# Recognition of a Streptomyces methyltransferase by a minibinder

The target is a class I SAM-dependent methyltransferase from Streptomyces.

Target sequence: MPSTSARTGWHRPDSRTLVDFGCGTGRDLEILAKRFECIGVDLQPGMVDYAHQARPELDIRTGDMRSARLGSRMDVVTCMGNSLAYVHDNEAISQVFATFAAHARPGALLVLCSPVTPITRTEPTTATVDTPTGPATVTIRHTWNLRTQINTMLRHWMLPSGDEARDEIRRRVLFPRELERYAEGAGFEVLDMLDGTGTGLIGPTAYTVARYIRR

Starting minibinder sequence: MKKFKFEFEKGKDKKGKPRLIFTITVRDEETGSILERHIFTPSLKGSKLKFKSGNPLDLLKFVLLNSGFFSPEDIKKFFKAFKKFLKKIEK

Predicted structure:
Amino acid sequence: MPSTSARTGWHRPDSRTLVDFGCGTGRDLEILAKRFECIGVDLQPGMVDYAHQARPELDIRTGDMRSARLGSRMDVVTCMGNSLAYVHDNEAISQVFATFAAHARPGALLVLCSPVTPITRTEPTTATVDTPTGPATVTIRHTWNLRTQINTMLRHWMLPSGDEARDEIRRRVLFPRELERYAEGAGFEVLDMLDGTGTGLIGPTAYTVARYIRR
Amino acid sequence: MKKFKFEFEKGKDKKGKPRLIFTITVRDEETGSILERHIFTPSLKGSKLKFKSGNPLDLLKFVLLNSGFFSPEDIKKFFKAFKKFLKKIEK
């Protein structure tokens, strides 16, 4: 009986609190809000405006993860969807980890999703993707700037009509040891780095779990 | 805060035929770093500024919604700017 399972689970709101930095429109946060008292933060006013319309029950605010201060410390701090990768400068990355620390209770968990190795192969890959206007060919290649550690995804979209789009999406890679140093510098201890495969850490993306151990 | 910059330009391809180029740049205002750039080139019929497809922005909308920074509200702003540009070049 669904009411029976729901009643035995109602004790879960032991006031476990969560903040999600880079929450976008709040799609993931909607799921998390079933288990946590949540605040979402996103830099982009358009994302926040959309989230308020689509998910009015969620507490989603405009803010910059480099500097936001919400005035409370949480049990869980998350930064998902490779949002951290859009912070390119070393100083700005340190500021982001300081923000995570400012919102973490002693013993809080930090969960990050970020690129930890670059994609350096030079051969383009091509696929067909269904779009509302018909099948598009997408060709993807990557570039890697070793000095800046920016991994740029270059996409070329082509429709049978001849309409085309080209884009680049530039992401900062933090190698595992670098990520640990930023986290440790802000008072976190890295507990694990996982990918979705269950076969160890292959990359390019990892979920990093860390615990706040000071302040 | 990030900043979207929309650029619309009328140019020519390597063969001298008219083409329209729509560029959207996402920039981190604090560092000046470019985070994303999107360049859309709709297909035109002949020398007139007539689109080959019925709605030339549908591919761009799909591409932007499948990136990392664009909400439906941001797409509305782009469509508004696009309509202004089309009225200007039809003169």
């Amino acid at each position: 009986m669904p009411s029976t399972s729901a009643r035995t689970g109602w004790h879960r709101p032991d006031s476990r609190t969560l903040v999600d930095f880079g929450c976008g429109t709040g799609r993931d946060l909607e799921i998390l809000a079933k288990r946590f008292e949540c605040i979402g933060v996103d830099l982009q006013p358009g994302m926040v405006d959309y989230a308020h319309q689509a998910r009015p029950e969620l507490d989603i605010r405009t803010g910059d993860m480099r500097s936001a201060r919400l005035g409370s410390r949480m049990d869980v701090v998350t930064c998902m969807g490779n949002s951290l990768a859009y912070v390119h400068d070393n100083e700005a990355i340190s500021q982001v980890f300081a923000t995570f620390a400012a919102h973490a209770r002693p013993g809080a968990l930090l969960v990050l999703c970020s690129p930890v190795t670059p994609i350096t192969r030079t051969e383009p890959t091509t696929a067909t993707v269904d779009t509302p206007t018909g099948p598009a060919t997408v060709t993807i290649r990557h570039t890697w700037n070793l000095r800046t550690q920016i991994n740029t995804m270059l996409r070329h979209w082509m429709l049978p009509s001849g309409d085309e789009a080209r884009d680049e999406i530039r992401r900062r890679v933090l190698f595992p040891r670098e990520l640990e140093r930023y986290a440790e510098g802000a008072g976190f201890e890295v507990l694990d780095m996982l990918d979705g495969t269950g076969t160890g850490l292959i990359g390019p993306t990892a979920y990093t779990v860390a615990r706040y151990i000071r302040r | 805060m990030k900043k979207f910059k929309f650029e619309f330009e009328k140019g020519k391809d390597k063969k001298g035929k008219p083409r329209l180029i729509f560029t959207i740049t996402v920039r981190d205002e604090e560092t000046g770093s470019i985070l994303e750039r999107h360049i859309f080139t709709p297909s035109l019929k002949g020398s007139k500024l007539k689109f080959k497809s019925g709605n030339p922005l549908d591919l761009l909308k799909f591409v932007l919604l499948n990136s990392g920074f664009f909400s439906p509200e941001d797409i509305k702003k782009f469509f508004k700017a696009f309509k202004k540009f089309l009225k200007k070049i039809e003169k």

All structures and binding outcomes here are computed predictions, untested by experiment.

## The binder's third strand and its surroundings

The first mutant of the starting design, K2E/L35H/S53V, is predicted to weaken binding greatly. In the parent (the best design so far), K2 lies against target L43 and Q44, L35 rests on target Y86 and H88, and S53 hydrogen-bonds to target D163. Histidine is more polar than leucine and valine lacks serine's hydroxyl, but the mutant has no reliable pose to show which change matters.

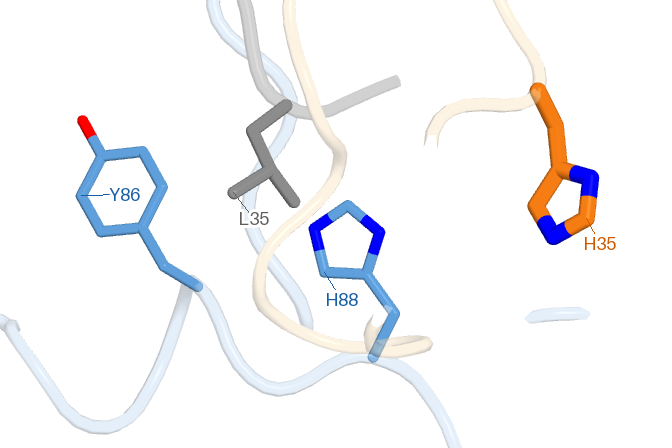
L35H is overlaid on the parent's pose, with the old side chain gray, the new one orange, and target Y86 and H88 blue. The close-ups each come from a single predicted structure, whose polar contacts are dashed; the text goes by what most predictions agree on, which may be fewer bonds.

K2F/S43M is a predicted loss. Phenylalanine keeps the first strand's contacts with target L43 and Q44. In the loop after the third strand, methionine retains a backbone hydrogen bond to target D163 but loses serine's packing there and its bond to the target's S161 backbone. Either mutation could be responsible.

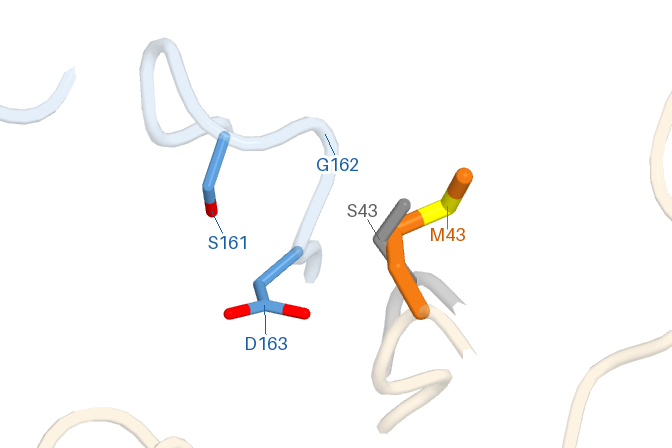
S43M is shown beside target S161, G162 and D163.

I39F/F62G is expected to reduce affinity sharply, and no dependable pose emerges. The parent's I39 pairs with target R166 through its backbone, while F62, on the first helix, nestles among target V129, T131, P132 and W157. Glycine removes that ring and tends to destabilize helices, a plausible cause, although I39F may contribute.

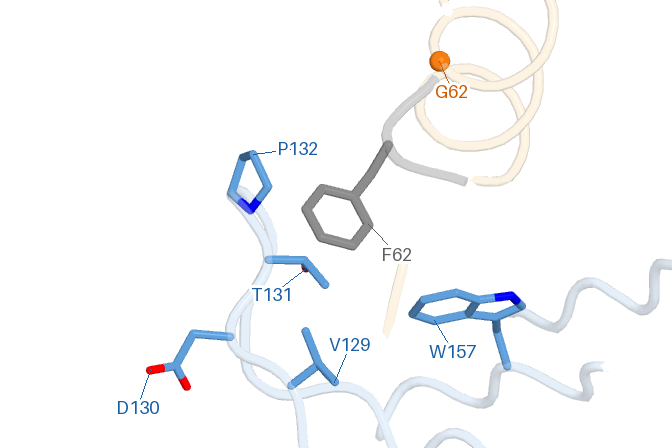
F62G is overlaid on the parent's pose near target V129, T131, P132 and W157.

I34Y/S43H/F70I, a set of loop mutations, is predicted to be harmful. Tyrosine adds a hydrogen bond to target E168 and leans on R170, while binder position 70 still only grazes target M47. Histidine, however, gives up serine's hydrogen bonds, and binder S53 and N66 lose theirs to target D163 and R155. Together these losses may outweigh the additions.

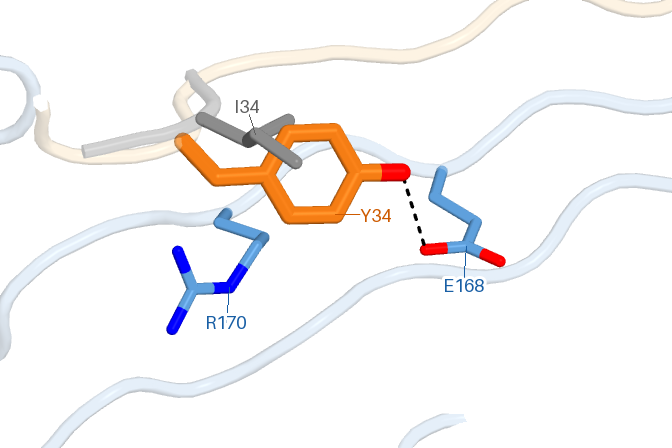
I34Y is shown with target E168 and R170.

E36K/F69I brings a large predicted loss. In the parent, E36 hydrogen-bonds to target Y86 and touches I169, and the loop residue F69 meets target Q44 and Y86. The reversed charge or the β-branched isoleucine may fit poorly around target Y86, but the mutant cannot be placed reliably.

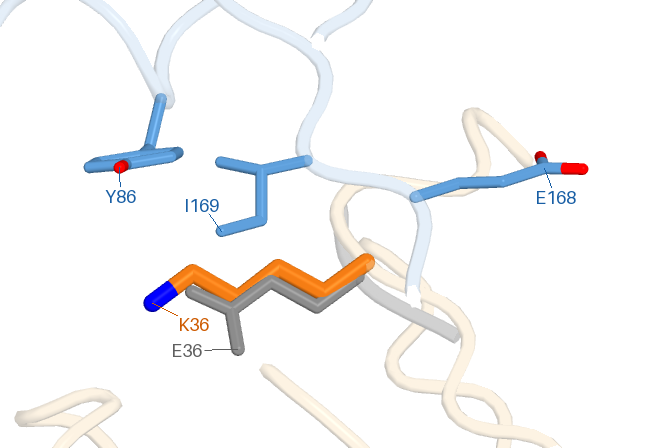
E36K is shown with target Y86, E168 and I169.

F40N/S43K is predicted to be very harmful and also leaves the pose uncertain. It removes the ring lying on target E164 and A165, along with the small serine beside target G162. A lysine near acidic target residues might seem attractive, but any such benefit appears insufficient.

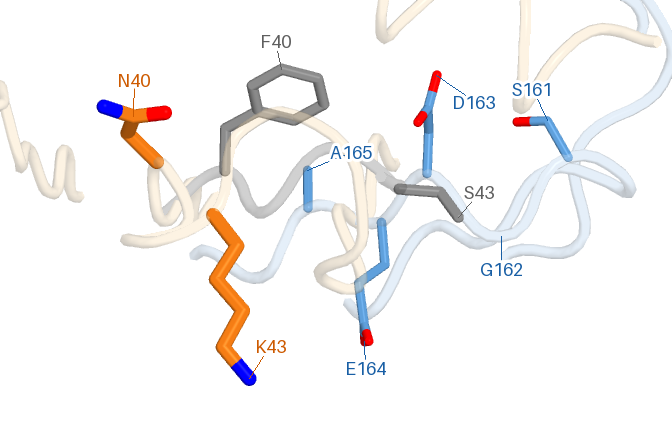
F40N and S43K are overlaid on the parent's pose along target S161 to A165.

## The target surface from L43 to Y50

K2I/F69L is predicted to strengthen binding and becomes the parent. Isoleucine keeps the contacts with target L43 and Q44, offering that leucine a nonpolar partner. Binder L69 stays against target Y86 and gains a backbone hydrogen bond to Q44, while binder S71 loses its bond to target G46. Either mutation, or both, may supply the benefit.

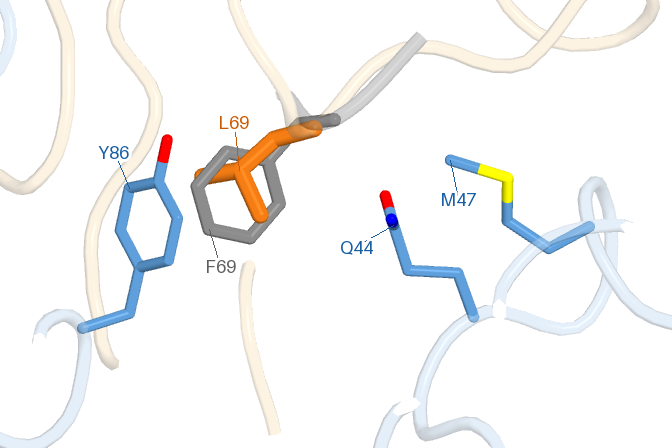
F69L is shown among target Q44, M47 and Y86.

D58E/S71L is expected to reduce affinity relative to this new parent. Glutamate preserves the first helix's contact with target T133, and leucine extends the loop's reach from target G46 and M47 to Y50. The contacts do not explain the loss.

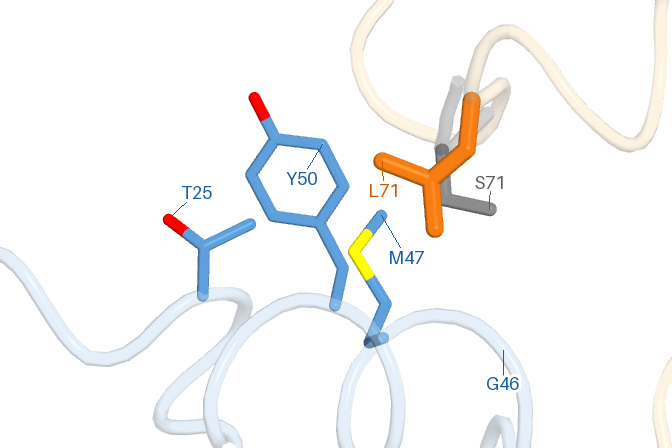
S71L is shown with target G46, M47 and Y50.

## Charged target residues and the W157 patch

E30A/R37M/P42F is predicted to weaken binding. Salt bridges disappear between binder E30 and target R66, and between binder R37 and target E168, although the backbone pairing at 37 survives. Phenylalanine presses on target D163 while neighboring binder S43 lets go of target S161 and G162. Lost charge pairing and a disturbed loop are both plausible causes.

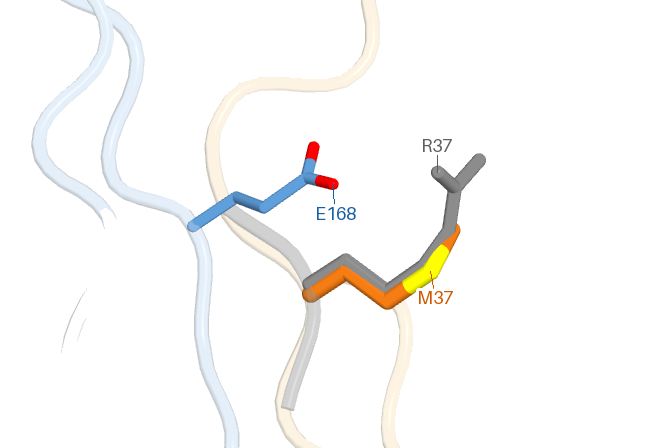
R37M is shown opposite target E168.

For E30A/I34K/I39L, the predicted loss is large, with no trustworthy pose. Alanine again removes a partner of target R66, and lysine puts a positive charge where the parent's I34 touches target R170, possibly causing repulsion. The effect of I39L on the paired strand cannot be separated from these.

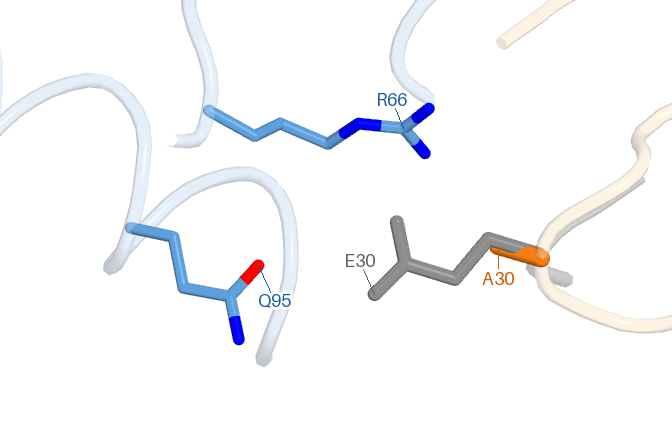
E30A is overlaid on the parent's pose near target R66 and Q95.

I34E/E36Q/L59F is expected to enhance affinity, and all three mutations are carried forward. Binder E34 forms a salt bridge with target R170, despite the like charge of nearby E168. On the first helix, F59 keeps leucine's contacts with target W157, L159, D163 and E164 and also reaches A165. Binder Q36 stays on target I169 but releases Y86. The new charge pair and fuller packing may both help, though neither is tested alone.

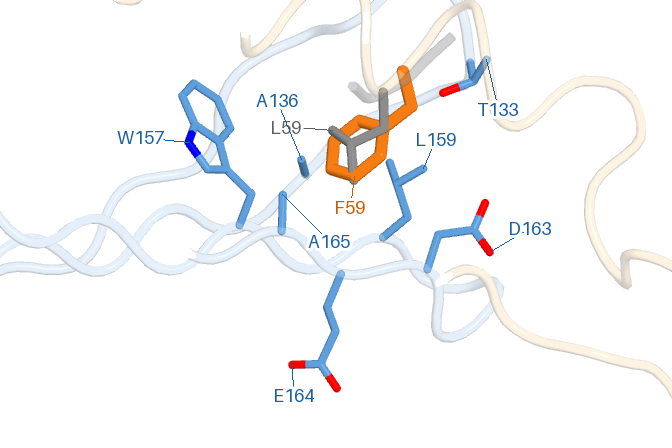
L59F is shown with target W157, L159, D163, E164 and A165.

## The target's S161 turn and adjoining strands

I2L/S43P is predicted to be harmless but no improvement, so the parent stays. Leucine makes the same contacts as isoleucine. Proline, lacking both a hydroxyl and a backbone NH, loses the hydrogen bonds to target S161 and D163, which suggests they are dispensable in this setting.

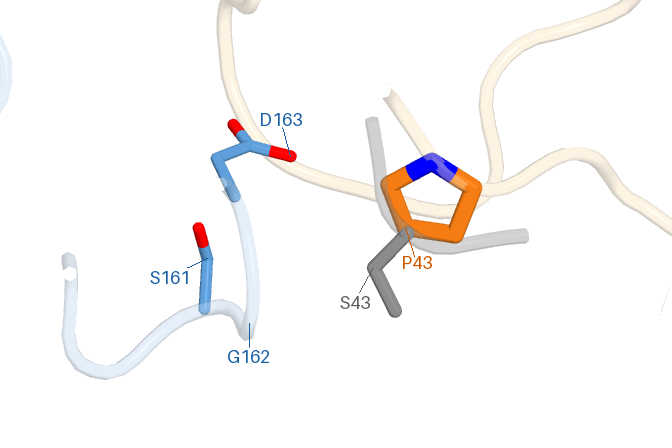
S43P is shown beside target S161, G162 and D163.

E30S/F40R/D74E is predicted to weaken binding severely, leaving no credible pose. Serine cannot form the salt bridge to target R66. Binder F40 and the second helix's D74 only brush the target in this parent, so any harm from replacing them might come from new clashes or changes to the binder's own fold.

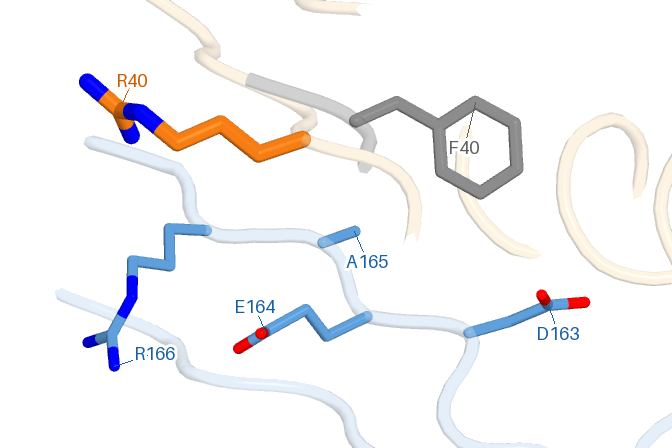
F40R is overlaid on the parent's pose along target D163 to R166.

P42L/S43P is a predicted loss. Both new loop residues touch target D163, but the hydrogen bonds from binder S43 and S53 vanish. Those bonds also vanish in the neutral I2L/S43P mutant, so suspicion falls on P42L, perhaps because proline at 42 shapes the loop.

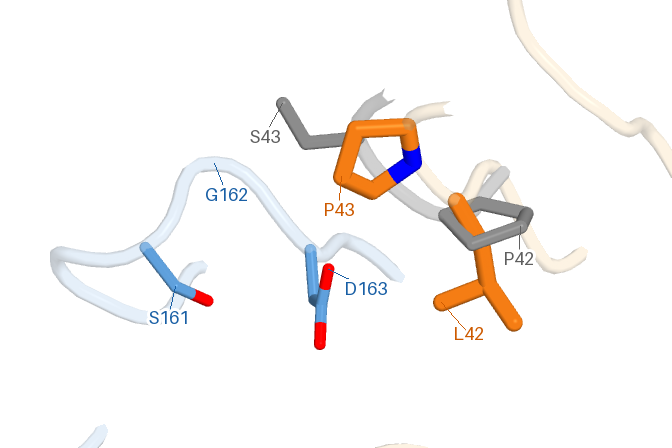
P42L and S43P are shown with target S161, G162 and D163.

I2L/L60V/E73S leaves predicted binding about the same and is not kept. Leucine again meets target L43 and Q44, while the binder's helical positions 60 and 73 make little or no target contact before or after, which may explain their tolerance.

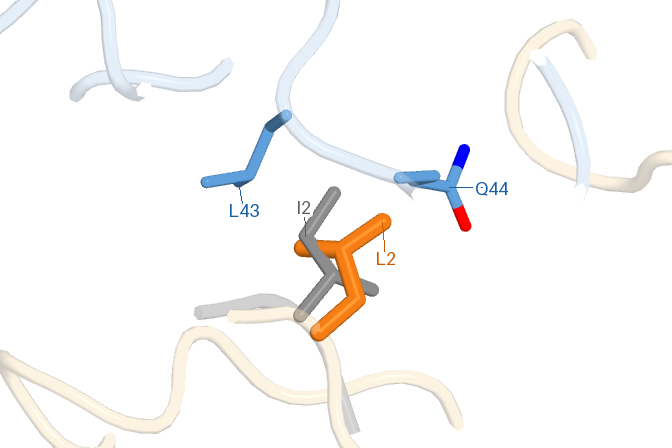
I2L is shown against target L43 and Q44.

S43A/F59V is predicted to be harmful. Alanine keeps only the backbone bond to target D163. Valine touches target T133 and L159 but no longer reaches W157 or D163 to A165. Since binder S43 can be replaced without cost in another mutant, the smaller side chain at 59 is the likelier cause.

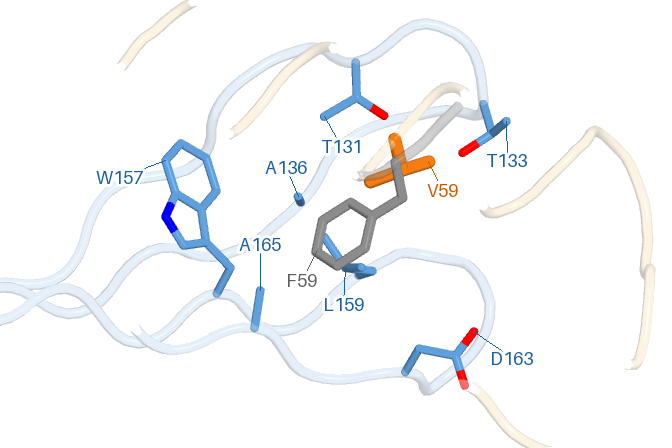
F59V is shown among target T133, W157, L159 and A165.

L35W/R37H/S43Q is expected to reduce affinity greatly. The strand's backbone pairing persists, and tryptophan trades target H88 for contact with target L43 and a hydrogen bond to the Y86 backbone. Binder E34 no longer rests on target R170, and binder S53 loses its bond to target D163. With other contacts gained, these changes do not readily explain so large a loss.

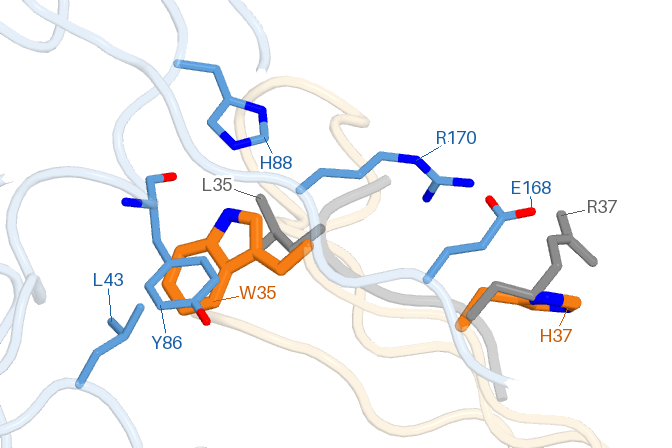
L35W and R37H are shown with target L43, Y86, H88, E168 and R170.

## The interface as a whole

The best design carries K2I, I34E, E36Q, L59F and F69L. It has a confidently modelled interface and is predicted to bind far better than the starting design.

Final sequence: MIKFKFEFEKGKDKKGKPRLIFTITVRDEETGSELQRHIFTPSLKGSKLKFKSGNPLDFLKFVLLNSGLFSPEDIKKFFKAFKKFLKKIEK

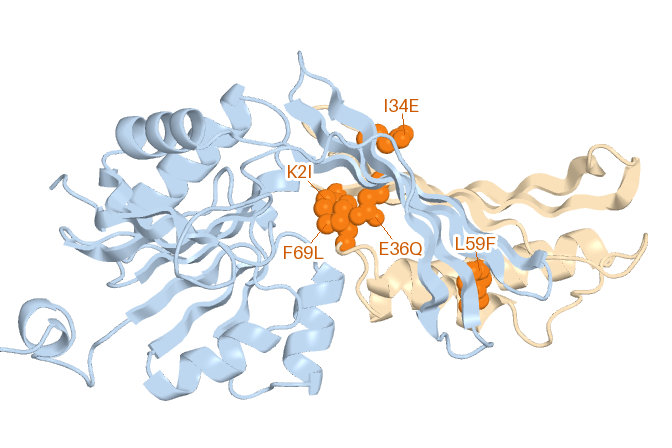
The final complex has the target in pale blue and the binder in pale orange, with side chains that differ from the start as orange spheres.

The predictions favor a binder strand whose positions 35, 37, 39 and 41 pair backbone to backbone with target R170, E168, R166 and E164. Beside it, they favor large hydrophobic side chains at binder 59 and 62, here both phenylalanine, around target W157. Aliphatic residues appear to suit binder position 2 against target L43, and binder 35 and 69 against target Y86. Acids at binder 28, 30 and 34 complement target R66 and R170, while the serine hydrogen bonds near target D163 seem less essential.

Because every mutant combines mutations, these preferences remain inferences. The predictions disfavor shrinking binder 59 or 62, removing the acid at 30, placing lysine at 34 or 36, and replacing binder L35, R37, F40 or P42. They also give little reason to add bulk merely to touch more of the target.